# Redesigning an antibody against the exosome subunit CSL4

The target is the CSL4 homolog (exos-1) of *Caenorhabditis elegans*, a subunit of the RNA-processing exosome. Its site for our antibody Fv is a short loop and the strands on either side.

Target sequence: MLAETLVAPGDKVLDAIGEYRMGKGLYEANRRIFASVAGFVNVYGFRDKSDNLVQVIEVRRSEDQLDNELLPFHGAIVTAKVMAVGLRFAKCDIISIGDKVYKKRFSALLPKKKLRPLEPELSEPFKNFVRPNDYILAKVCEDAEIKDKFVLSIAEDELGVVLCRGRFGEPMQKVDWNTVVSTRTGKTEPRKMAKVPQKCTLPTQSVA

Starting antibody: VH: EVQLVQSGAEVKKPGESLKISCKASGYSFTSYWIGWVRQMPGKGLEWMGIIYPGDSDTNYAGKFKDQVTISADKSISTAYLQWSSLKASDTAMYYCARFYDDEYGYFDLWGQGTLVTVSS VL: DIQMTQSPSSLSASVGDRVTITCRASQSISSYLNWYQQKPGKAPKLLIYAASSLQSGVPSRFSGSGSGTDFTFTISSLQPEDIATYYCQQSYSTPYTFGQGTKVEIK

Co-folded model of the target and the binder:
């Protein structure tokens, strides 16, 4: 039950919160995460006080166009959907900037050379990084050869896939920085996962 | 003259290895993708995979990944399709084709085909 | 993978007839759609790319249209040399899948 899937109150969204911060429209029961409202699942990133990029999962009622929001700008952290994977570029739609969801989708390209900090050996297939229908956290950048479209990068460790579905539309779970697993089939798939800074979450009394 | 010339027909037994070739001439071999397309007897075209000879970047269709190896030798302008262990179901016509990949992508130049027959 | 479905599987028409073949993608592919002709015993040949752009040297009786999921290939006046199987192919997302083909014959 991931992004673009309409959920109803009580629908299971995740088997475990994992590395996400729980946002609005969700509640936890028996270590599972459920929708508390009807809406669409969304994941976005924001910088905390320590400059860590935190991934927030939420359920939103609608996609509203941002008032006075400028176009995606160089250096912005955006959530984008991978629409198609070509030979040297993935075609993406920019969905949101931070917690602000655009009413209109903006087309963007994710070049193969922007998948890692150093240009990878080109023997690795594009599908080891992203696949169609994945949701990614990405940085808007410029490319010397691409001037008339938005260009995205997931080269930084904190950028990459944040939501993906398996072949049956089921949610996938992160195993590590380069692997997801289907809870339905137990099979793994490679991805470039967005890394979250490790923090100690020892058992403590919570006021909420 | 711009062309792709493939190696000749092959008759093989199951379990044998095979490497067929596709030699390019008349254009910059390292500047275009070369793809491989299978056509089983009486059937349609299947996209198997593709290589960029300039850097050996490859992309396979899922059903052919780990079943074949696509490679290129840029010193002799030749692309290859290789099986380590042939099956009877590999009996087909195999085409190489140059893929133009810019704003739009398409196969604009085709080899003549290599018939591979695998029988007991 | 994007599935490409052609219709009809085969057809028979007279010289001079207008021939129409359709191709449907399992998801939107914008205009990333090519058409190829394969004459009996020959390698395929590109006719149309980008849904509607005619390849150099291809007769003007061939045309294509459509975008999104539904595409049409037309031969305005069928000629004897047009006996072939016609394939669509999407180039939107890898693997760049082909349709199953449409065999065109003369009555």
């Amino acid at each position: 039950m991931l992004a673009e899937t309409l959920v109803a109150p009580g629908d299971k969204v995740l088997d475990a919160i994992g590395e996400y911060r729980m946002g609005k429209g969700l509640y936890e029961a028996n270590r599972r995460i459920f929708a508390s409202v009807a809406g669409f699942v969304n994941v976005y990133g924001f910088r905390d006080k320590s400059d860590n990029l935190v991934q927030v999962i939420e359920v939103r009622r609608s996609e509203d166009q941002l008032d006075n929001e400028l176009l995606p700008f160089h250096g912005a952290i955006v959530t984008a959907k991978v629409m198609a994977v070509g030979l040297r570029f993935a075609k993406c739609d920019i969905i949101s900037i931070g917690d602000k969801v655009y009413k209109k989708r903006f087309s963007a390209l994710l070049p193969k050379k922007k998948l890692r900090p150093l240009e990878p050996e080109l023997s690795e297939p594009f599908k080891n990084f992203v696949r169609p229908n994945d949701y990614i956290l990405a940085k808007v950048c410029e490319d010397a050869e691409i001037k008339d479209k938005f260009v995205l990068s997931i080269a930084e460790d904190e950028l990459g896939v944040v939501l993906c579905r398996g072949r049956f539309g089921e949610p996938m779970q992160k195993v590590d920085w380069n692997t997801v697993v289907s809870t339905r089939t137990g099979k793994t798939e490679p991805r470039k996962m967005a890394k979250v800074p490790q923090k100690c979450t020892l058992p403590t009394q919570s006021v909420a | 003259e711009v062309q792709l010339v493939q190696s000749g027909a092959e008759v093989k037994k199951p379990g044998e290895s095979l490497k067929i070739s596709c030699k390019a001439s008349g254009y910059s071999f390292t500047s275009y993708w070369i793809g491989w397309v299978r056509q089983m007897p009486g059937k349609g075209l299947e996209w198997m995979g593709i290589i960029y000879p300039g850097d050996s970047d490859t992309n396979y269709a899922g059903k052919f990944k780990d079943q074949v190896t696509i490679s290129a030798d840029k010193s002799i302008s030749t692309a290859y399709l290789q099986w380590s262990s042939l099956k009877a179901s590999d009996t087909a016509m195999y085409y190489c084709a140059r893929f133009y990949d810019d704003e739009y992508g398409y196969f604009d130049l085709w080899g003549q085909g290599t018939l591979v027959t695998v029988s007991s | 993978d994007i599935q490409m479905t052609q219709s009809p599987s085969s057809l028979s028409a007279s010289v001079g007839d207008r021939v129409t073949i359709t191709c449907r993608a399992s998801q939107s592919i914008s205009s990333y759609l090519n058409w190829y002709q394969q004459k009996p015993g020959k390698a395929p040949k590109l006719l149309i790319y980008a849904a509607s752009s005619l390849q150099s040297g291809v007769p003007s009786r061939f045309s294509g249209s459509g975008s999104g999921t539904d595409f049409t290939f037309t031969i305005s006046s069928l000629q004897p040399e047009d006996i072939a199987t016609y394939y669509c192919q999407q180039s939107y997302s890898t693997p760049y899948t082909f349709g199953q083909g449409t065999k065109v014959e003369i009555k």

Numbering runs sequentially along each chain. All structures here are computed, and each outcome reflects a prediction about the interface rather than a measured affinity.

Initially, heavy Trp33, Ile50, Asn59 and Phe99 join light Thr94 and Tyr96 around target Leu87. Next door, target Arg88 meets heavy Trp33, Tyr52 and Asp55. Each round modifies the working design, the best version so far.

## Round 1: heavy E103S, light A50D

Neither heavy Glu103 in CDR-H3 nor light Ala50 in CDR-L2 has a consistent target partner. With these substitutions, predicted affinity decreases, and the starting design stays.

The antibody shifts, bringing heavy Ser103 against target Phe89 and Ile146. Light Asp50 pairs with target Lys149 but also approaches Asp148. That repulsion, plus lost light-chain hydrogen bonds to target Val85, may outweigh the gains.

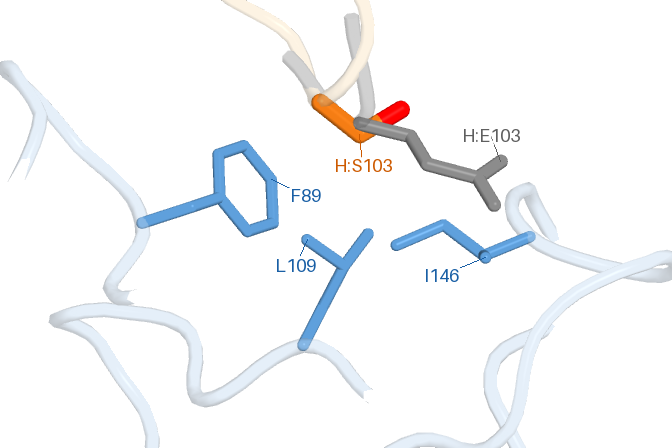
Heavy E103S near target Phe89, Leu109 and Ile146 (blue), with the old side chain (gray) overlaid on the pose of the new one (orange). Each close-up shows one of several predicted models, with close polar atoms joined by dashes; the text follows the consensus of the predictions, so the two can differ.

## Round 2: heavy Y52Q, light S93V

Heavy Tyr52 in CDR-H2 rests against target Arg88, while light Ser93 in CDR-L3 touches target Ala84 and hydrogen-bonds to the Val85 backbone. The variant is predicted to bind much more weakly and is dropped.

Heavy Gln52 finds no partner, light Val93 lacks the bonding hydroxyl, and in the shifted pose target Arg88 also loses heavy Trp33 and Asp55. Loosening both sides of the target loop probably costs more than new bonds to target Ser123 repay.

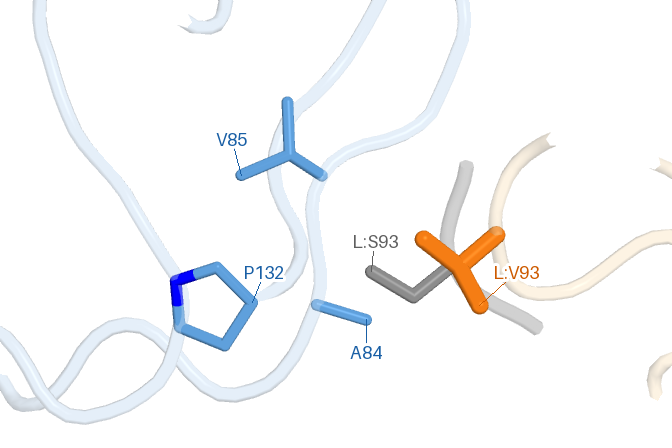
Light S93V beside target Ala84, Val85 and Pro132.

## Round 3: heavy D102L/E103S

These two CDR-H3 acids make no lasting contact with the target. Replacing them is predicted to be very damaging, so both stay.

No reliable binding arrangement emerges, leaving no contacts to explain the loss.

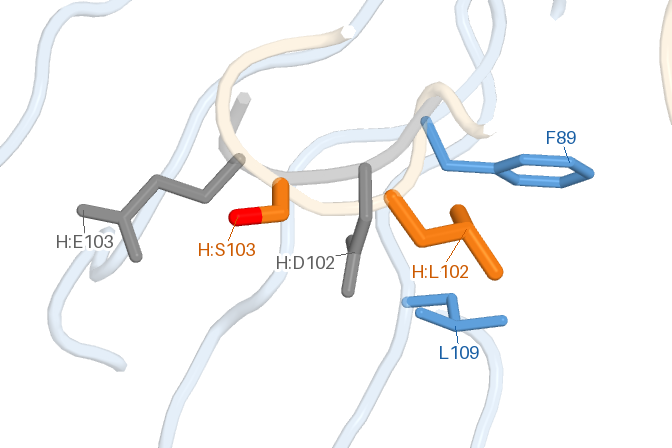
Heavy D102L/E103S near target Phe89 and Leu109, with the old antibody overlaid on the new pose.

## Round 4: heavy G35N/N59E/E103S

Heavy Asn59 in CDR-H2 borders target Leu87, whereas heavy Gly35 in CDR-H1 and Glu103 lack regular partners. Predicted binding is sharply reduced, and the starting design remains.

The pose is uncertain. A charge beside a hydrophobic leucine could be costly, but the three substitutions cannot be separated.

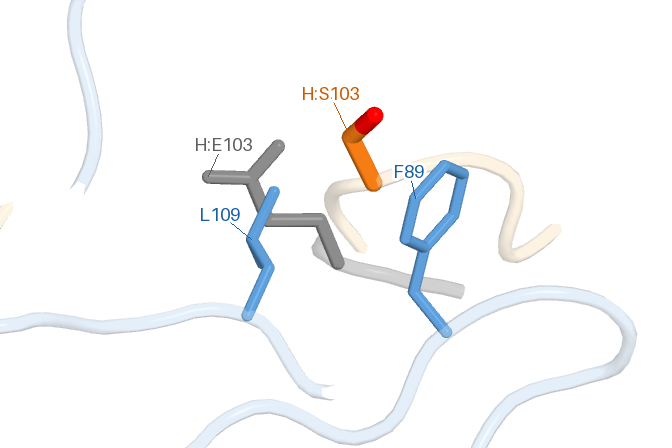
Heavy E103S near target Phe89 and Leu109, with the old antibody superimposed.

## Round 5: heavy D102Y/E103G, light S93D

The two unengaged heavy-chain acids change alongside light Ser93, which contacts target Ala84 and Val85. Predicted affinity increases slightly, making this the working design.

In a shifted pose, heavy Tyr102 lies against target Phe89 and Leu109, heavy Gly103 shares a backbone hydrogen bond with target Gly86, and light Asp93 forms a salt bridge with target Lys127. Heavy Asp101 now bonds to the backbone of target Leu87 and Arg88. Recruiting CDR-H3 probably helps, though heavy Ile50 and Asn59 leave target Leu87 and heavy Asp57 loses its bridge to target Lys112.

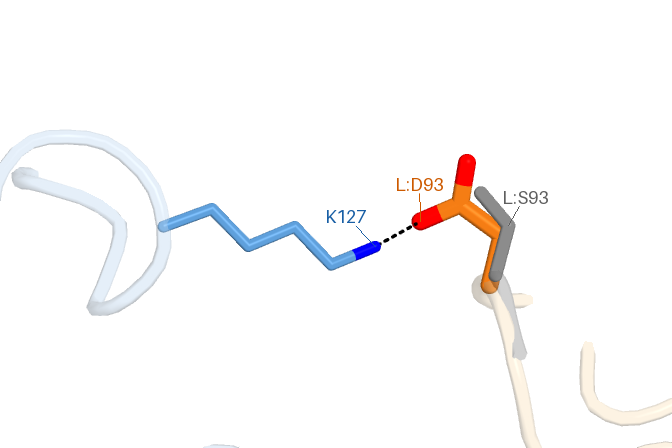
Light S93D and target Lys127, with the old antibody overlaid on the new pose.

## Round 6: heavy D101H/Y104L, light Y96M

Heavy Asp101 holds the target loop's backbone, heavy Tyr104 touches target Ala84, and light Tyr96 flanks target Leu87. The result is expected to be a far weaker binder and is discarded.

Its placement is unreliable. Removing a carboxylate suited to backbone amides, along with two aromatic surfaces, plausibly takes away too much support.

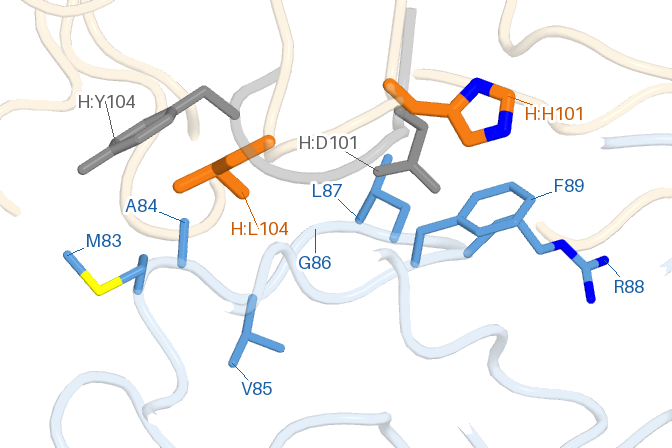
Heavy D101H/Y104L beside target residues Met83 through Phe89.

## Round 7: heavy G103Y, light S91E

Heavy Gly103 bonds through its backbone to target Gly86; light Ser91 in CDR-L3 has no stable contact. Predicted affinity decreases steeply, and the working design stands.

The antibody finds no convincing pose. The loop may need glycine's flexibility in this setting, but neither substitution is tested alone.

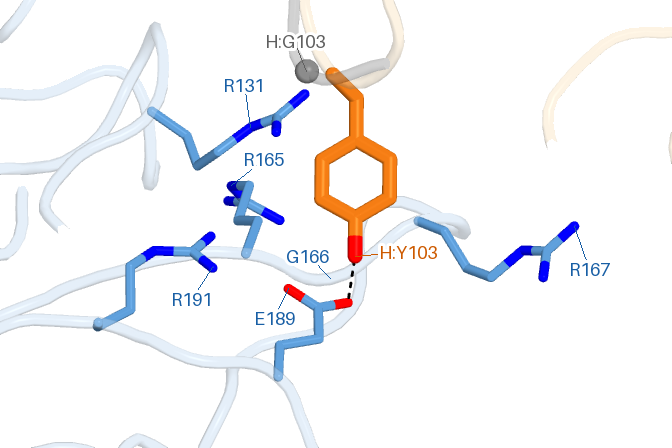
Heavy G103Y with target Arg131, Arg165, Arg167 and Glu189, the old antibody superimposed on the new pose.

## Round 8: heavy G54R

Heavy Gly54 sits in CDR-H2 without a target partner. Arginine here is predicted to be slightly advantageous and is kept.

Its long, positive side chain reaches target Glu145, adding packing and a salt bridge that likely account for the gain.

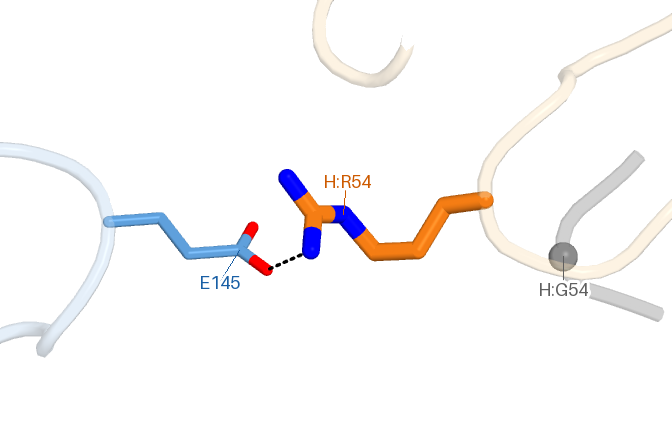
Heavy G54R and target Glu145.

## Round 9: heavy D101E/Y102N/G103Y/G105S

In CDR-H3, Asp101 and Gly103 bond to the target loop, Tyr102 covers target Phe89 and Leu109, and heavy Gly105 is unengaged. Predicted binding is greatly improved, and all four substitutions carry forward.

The pose moves again. Heavy Glu101 hydrogen-bonds to the backbone of target Leu87, Arg88 and Phe89. Heavy Asn102 bonds to target Asp148 and, like heavy Ser105, to target Lys91. Heavy Tyr103 settles against target Lys91, Ser107 and Lys149 while bonding to Asp93. Heavy Ile50, Asn59 and Phe99 also return to target Leu87.

The broader network probably drives the gain. Since heavy G103Y also appears in round 7, its value seems to depend on the accompanying residues.

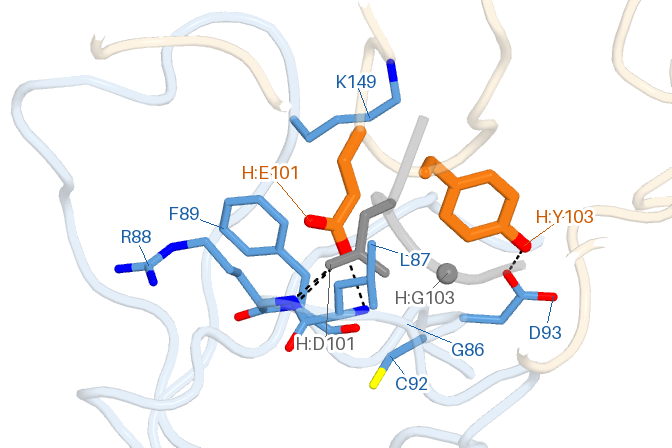
Heavy D101E/G103Y with target Gly86 through Phe89, Cys92, Asp93 and Lys149.

## Round 10: heavy L109Y

Heavy Leu109, at the end of CDR-H3, makes no persistent target contact. Predicted binding is essentially unchanged, and leucine stays.

The tyrosine does not engage the target either, which probably explains the indifference despite small rearrangements elsewhere.

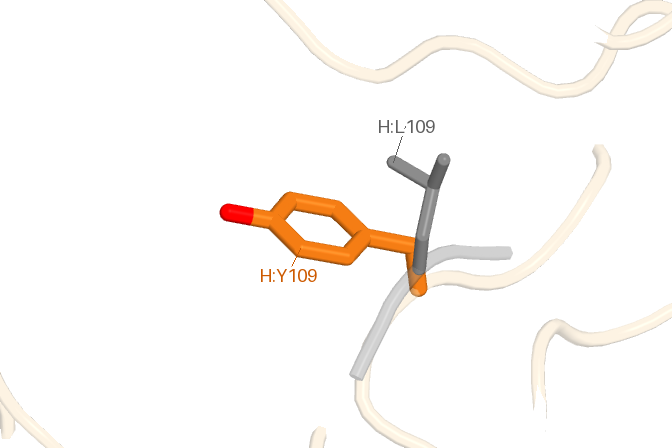
Heavy L109Y, with no target residue near enough to show.

## Round 11: light Y32W/Y96S

Light Tyr32 in CDR-L1 spans target Met83, Ala84 and Lys91, while light Tyr96 helps enclose target Leu87. This pair of substitutions is predicted to be highly damaging and is set aside.

Light Trp32 keeps target Met83 and Ala84 but misses Lys91. The small light Ser96 falls short of target Leu87, which loses heavy Phe99 too. Opening that pocket is a likely cost, despite a new salt bridge from heavy Glu101 to target Lys91.

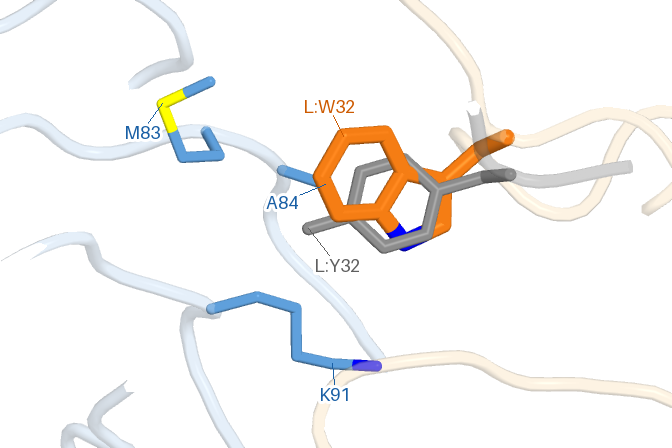
Light Y32W beside target Met83, Ala84 and Lys91.

## Round 12: heavy R54G/E101D, light S91E

Heavy Arg54 pairs with target Glu145, heavy Glu101 grips target Leu87 through Phe89, and light Ser91 remains unengaged. A large decrease in predicted affinity leaves the working design as it is.

Heavy Gly54 loses the salt bridge, heavy Asp101 only grazes the loop, and light Glu91 scarcely reaches target Lys91. Aspartate bonds to the loop in round 5, so its shorter reach may matter only with the remodelled CDR-H3.

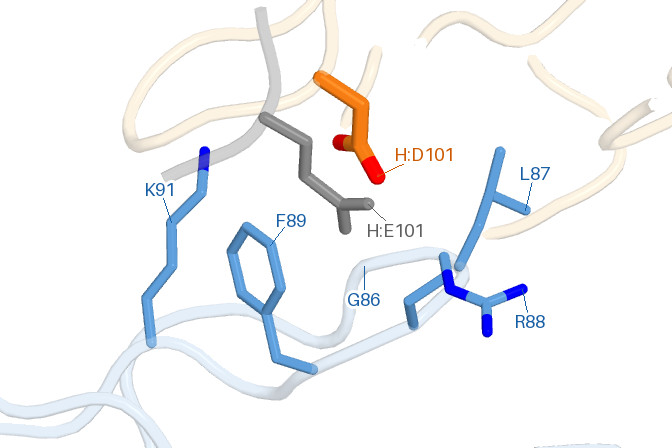
Heavy E101D with target Gly86 through Phe89 and Lys91.

## Round 13: heavy D55E, light S91E

Heavy Asp55 in CDR-H2 now just brushes target Leu122, and light Ser91 still lacks a partner. The variant is predicted to bind slightly more tightly and becomes the working design.

Light Glu91 forms a salt bridge with target Lys91, while heavy Glu55 only skims target Arg88. The bridge is a plausible contributor, but it is not isolated, and rounds 7 and 12 show that light S91E guarantees no gain.

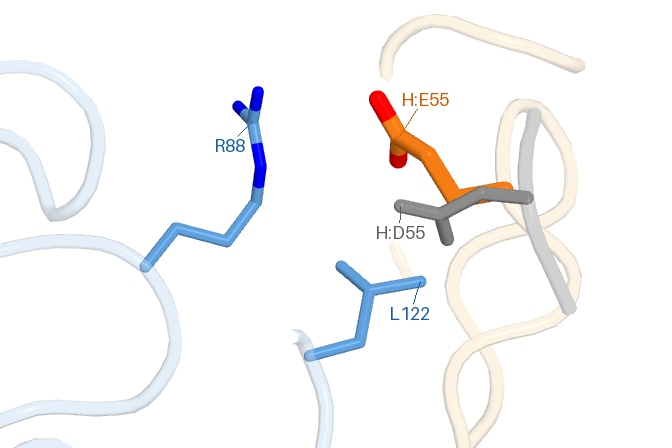
Heavy D55E with target Arg88 and Leu122.

## Round 14: heavy Y103S

Heavy Tyr103 contacts target Lys91, Ser107 and Lys149 and hydrogen-bonds to target Asp93. With serine, the antibody is expected to be a much weaker binder, so tyrosine stays.

No dependable pose remains. Serine keeps a hydroxyl, suggesting that the ring's surface and reach are what this arrangement needs.

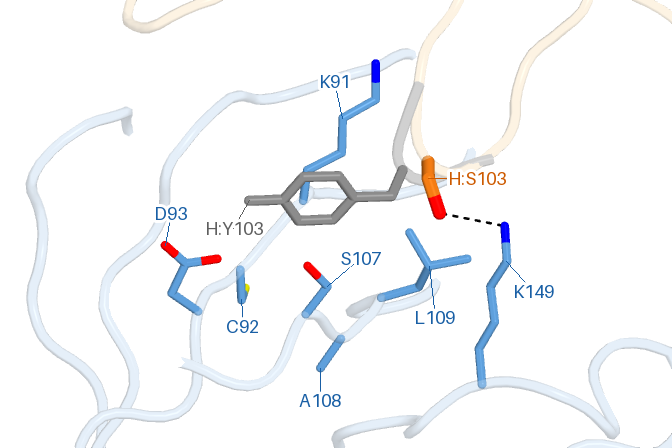
Heavy Y103S with target residues including Lys91, Asp93, Ser107 and Lys149.

## What the predictions favor

The best design comes from round 13, carrying heavy G54R/D55E/D101E/D102N/E103Y/G105S and light S91E/S93D. Its interface is modelled with confidence, and it is predicted to bind far more tightly than the start.

Final antibody: VH: EVQLVQSGAEVKKPGESLKISCKASGYSFTSYWIGWVRQMPGKGLEWMGIIYPRESDTNYAGKFKDQVTISADKSISTAYLQWSSLKASDTAMYYCARFYENYYSYFDLWGQGTLVTVSS VL: DIQMTQSPSSLSASVGDRVTITCRASQSISSYLNWYQQKPGKAPKLLIYAASSLQSGVPSRFSGSGSGTDFTFTISSLQPEDIATYYCQQEYDTPYTFGQGTKVEIK

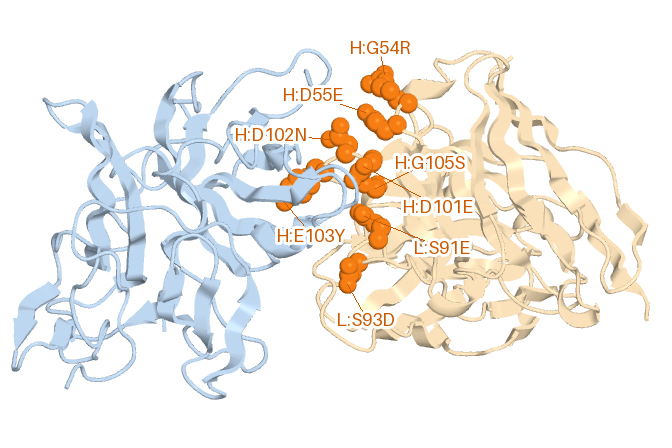
The final complex, with the target pale blue, the antibody pale orange and the substituted side chains as orange spheres.

The predictions favor a largely aromatic, hydrophobic pocket for target Leu87, built from heavy Trp33, Ile50, Asn59 and Phe99 and light Thr94 and Tyr96. Tyrosines flank it, with heavy Tyr52 on target Arg88 and light Tyr32 and Tyr92 on target Ala84.

In CDR-H3, they favor a long acid at 101 for the target loop's backbone and tyrosine at 103 across target Lys91, accompanied by small polar residues at 102 and 105. Complementary charges, heavy Arg54 for target Glu145 and possibly light Glu91 for target Lys91, offer smaller predicted gains.

They argue against shrinking the contacting aromatics, especially heavy Tyr103. More tentatively, since these substitutions come in groups, they discourage shortening heavy Glu101 or introducing acids at heavy 59, beside target Leu87, and light 50, near target Asp148.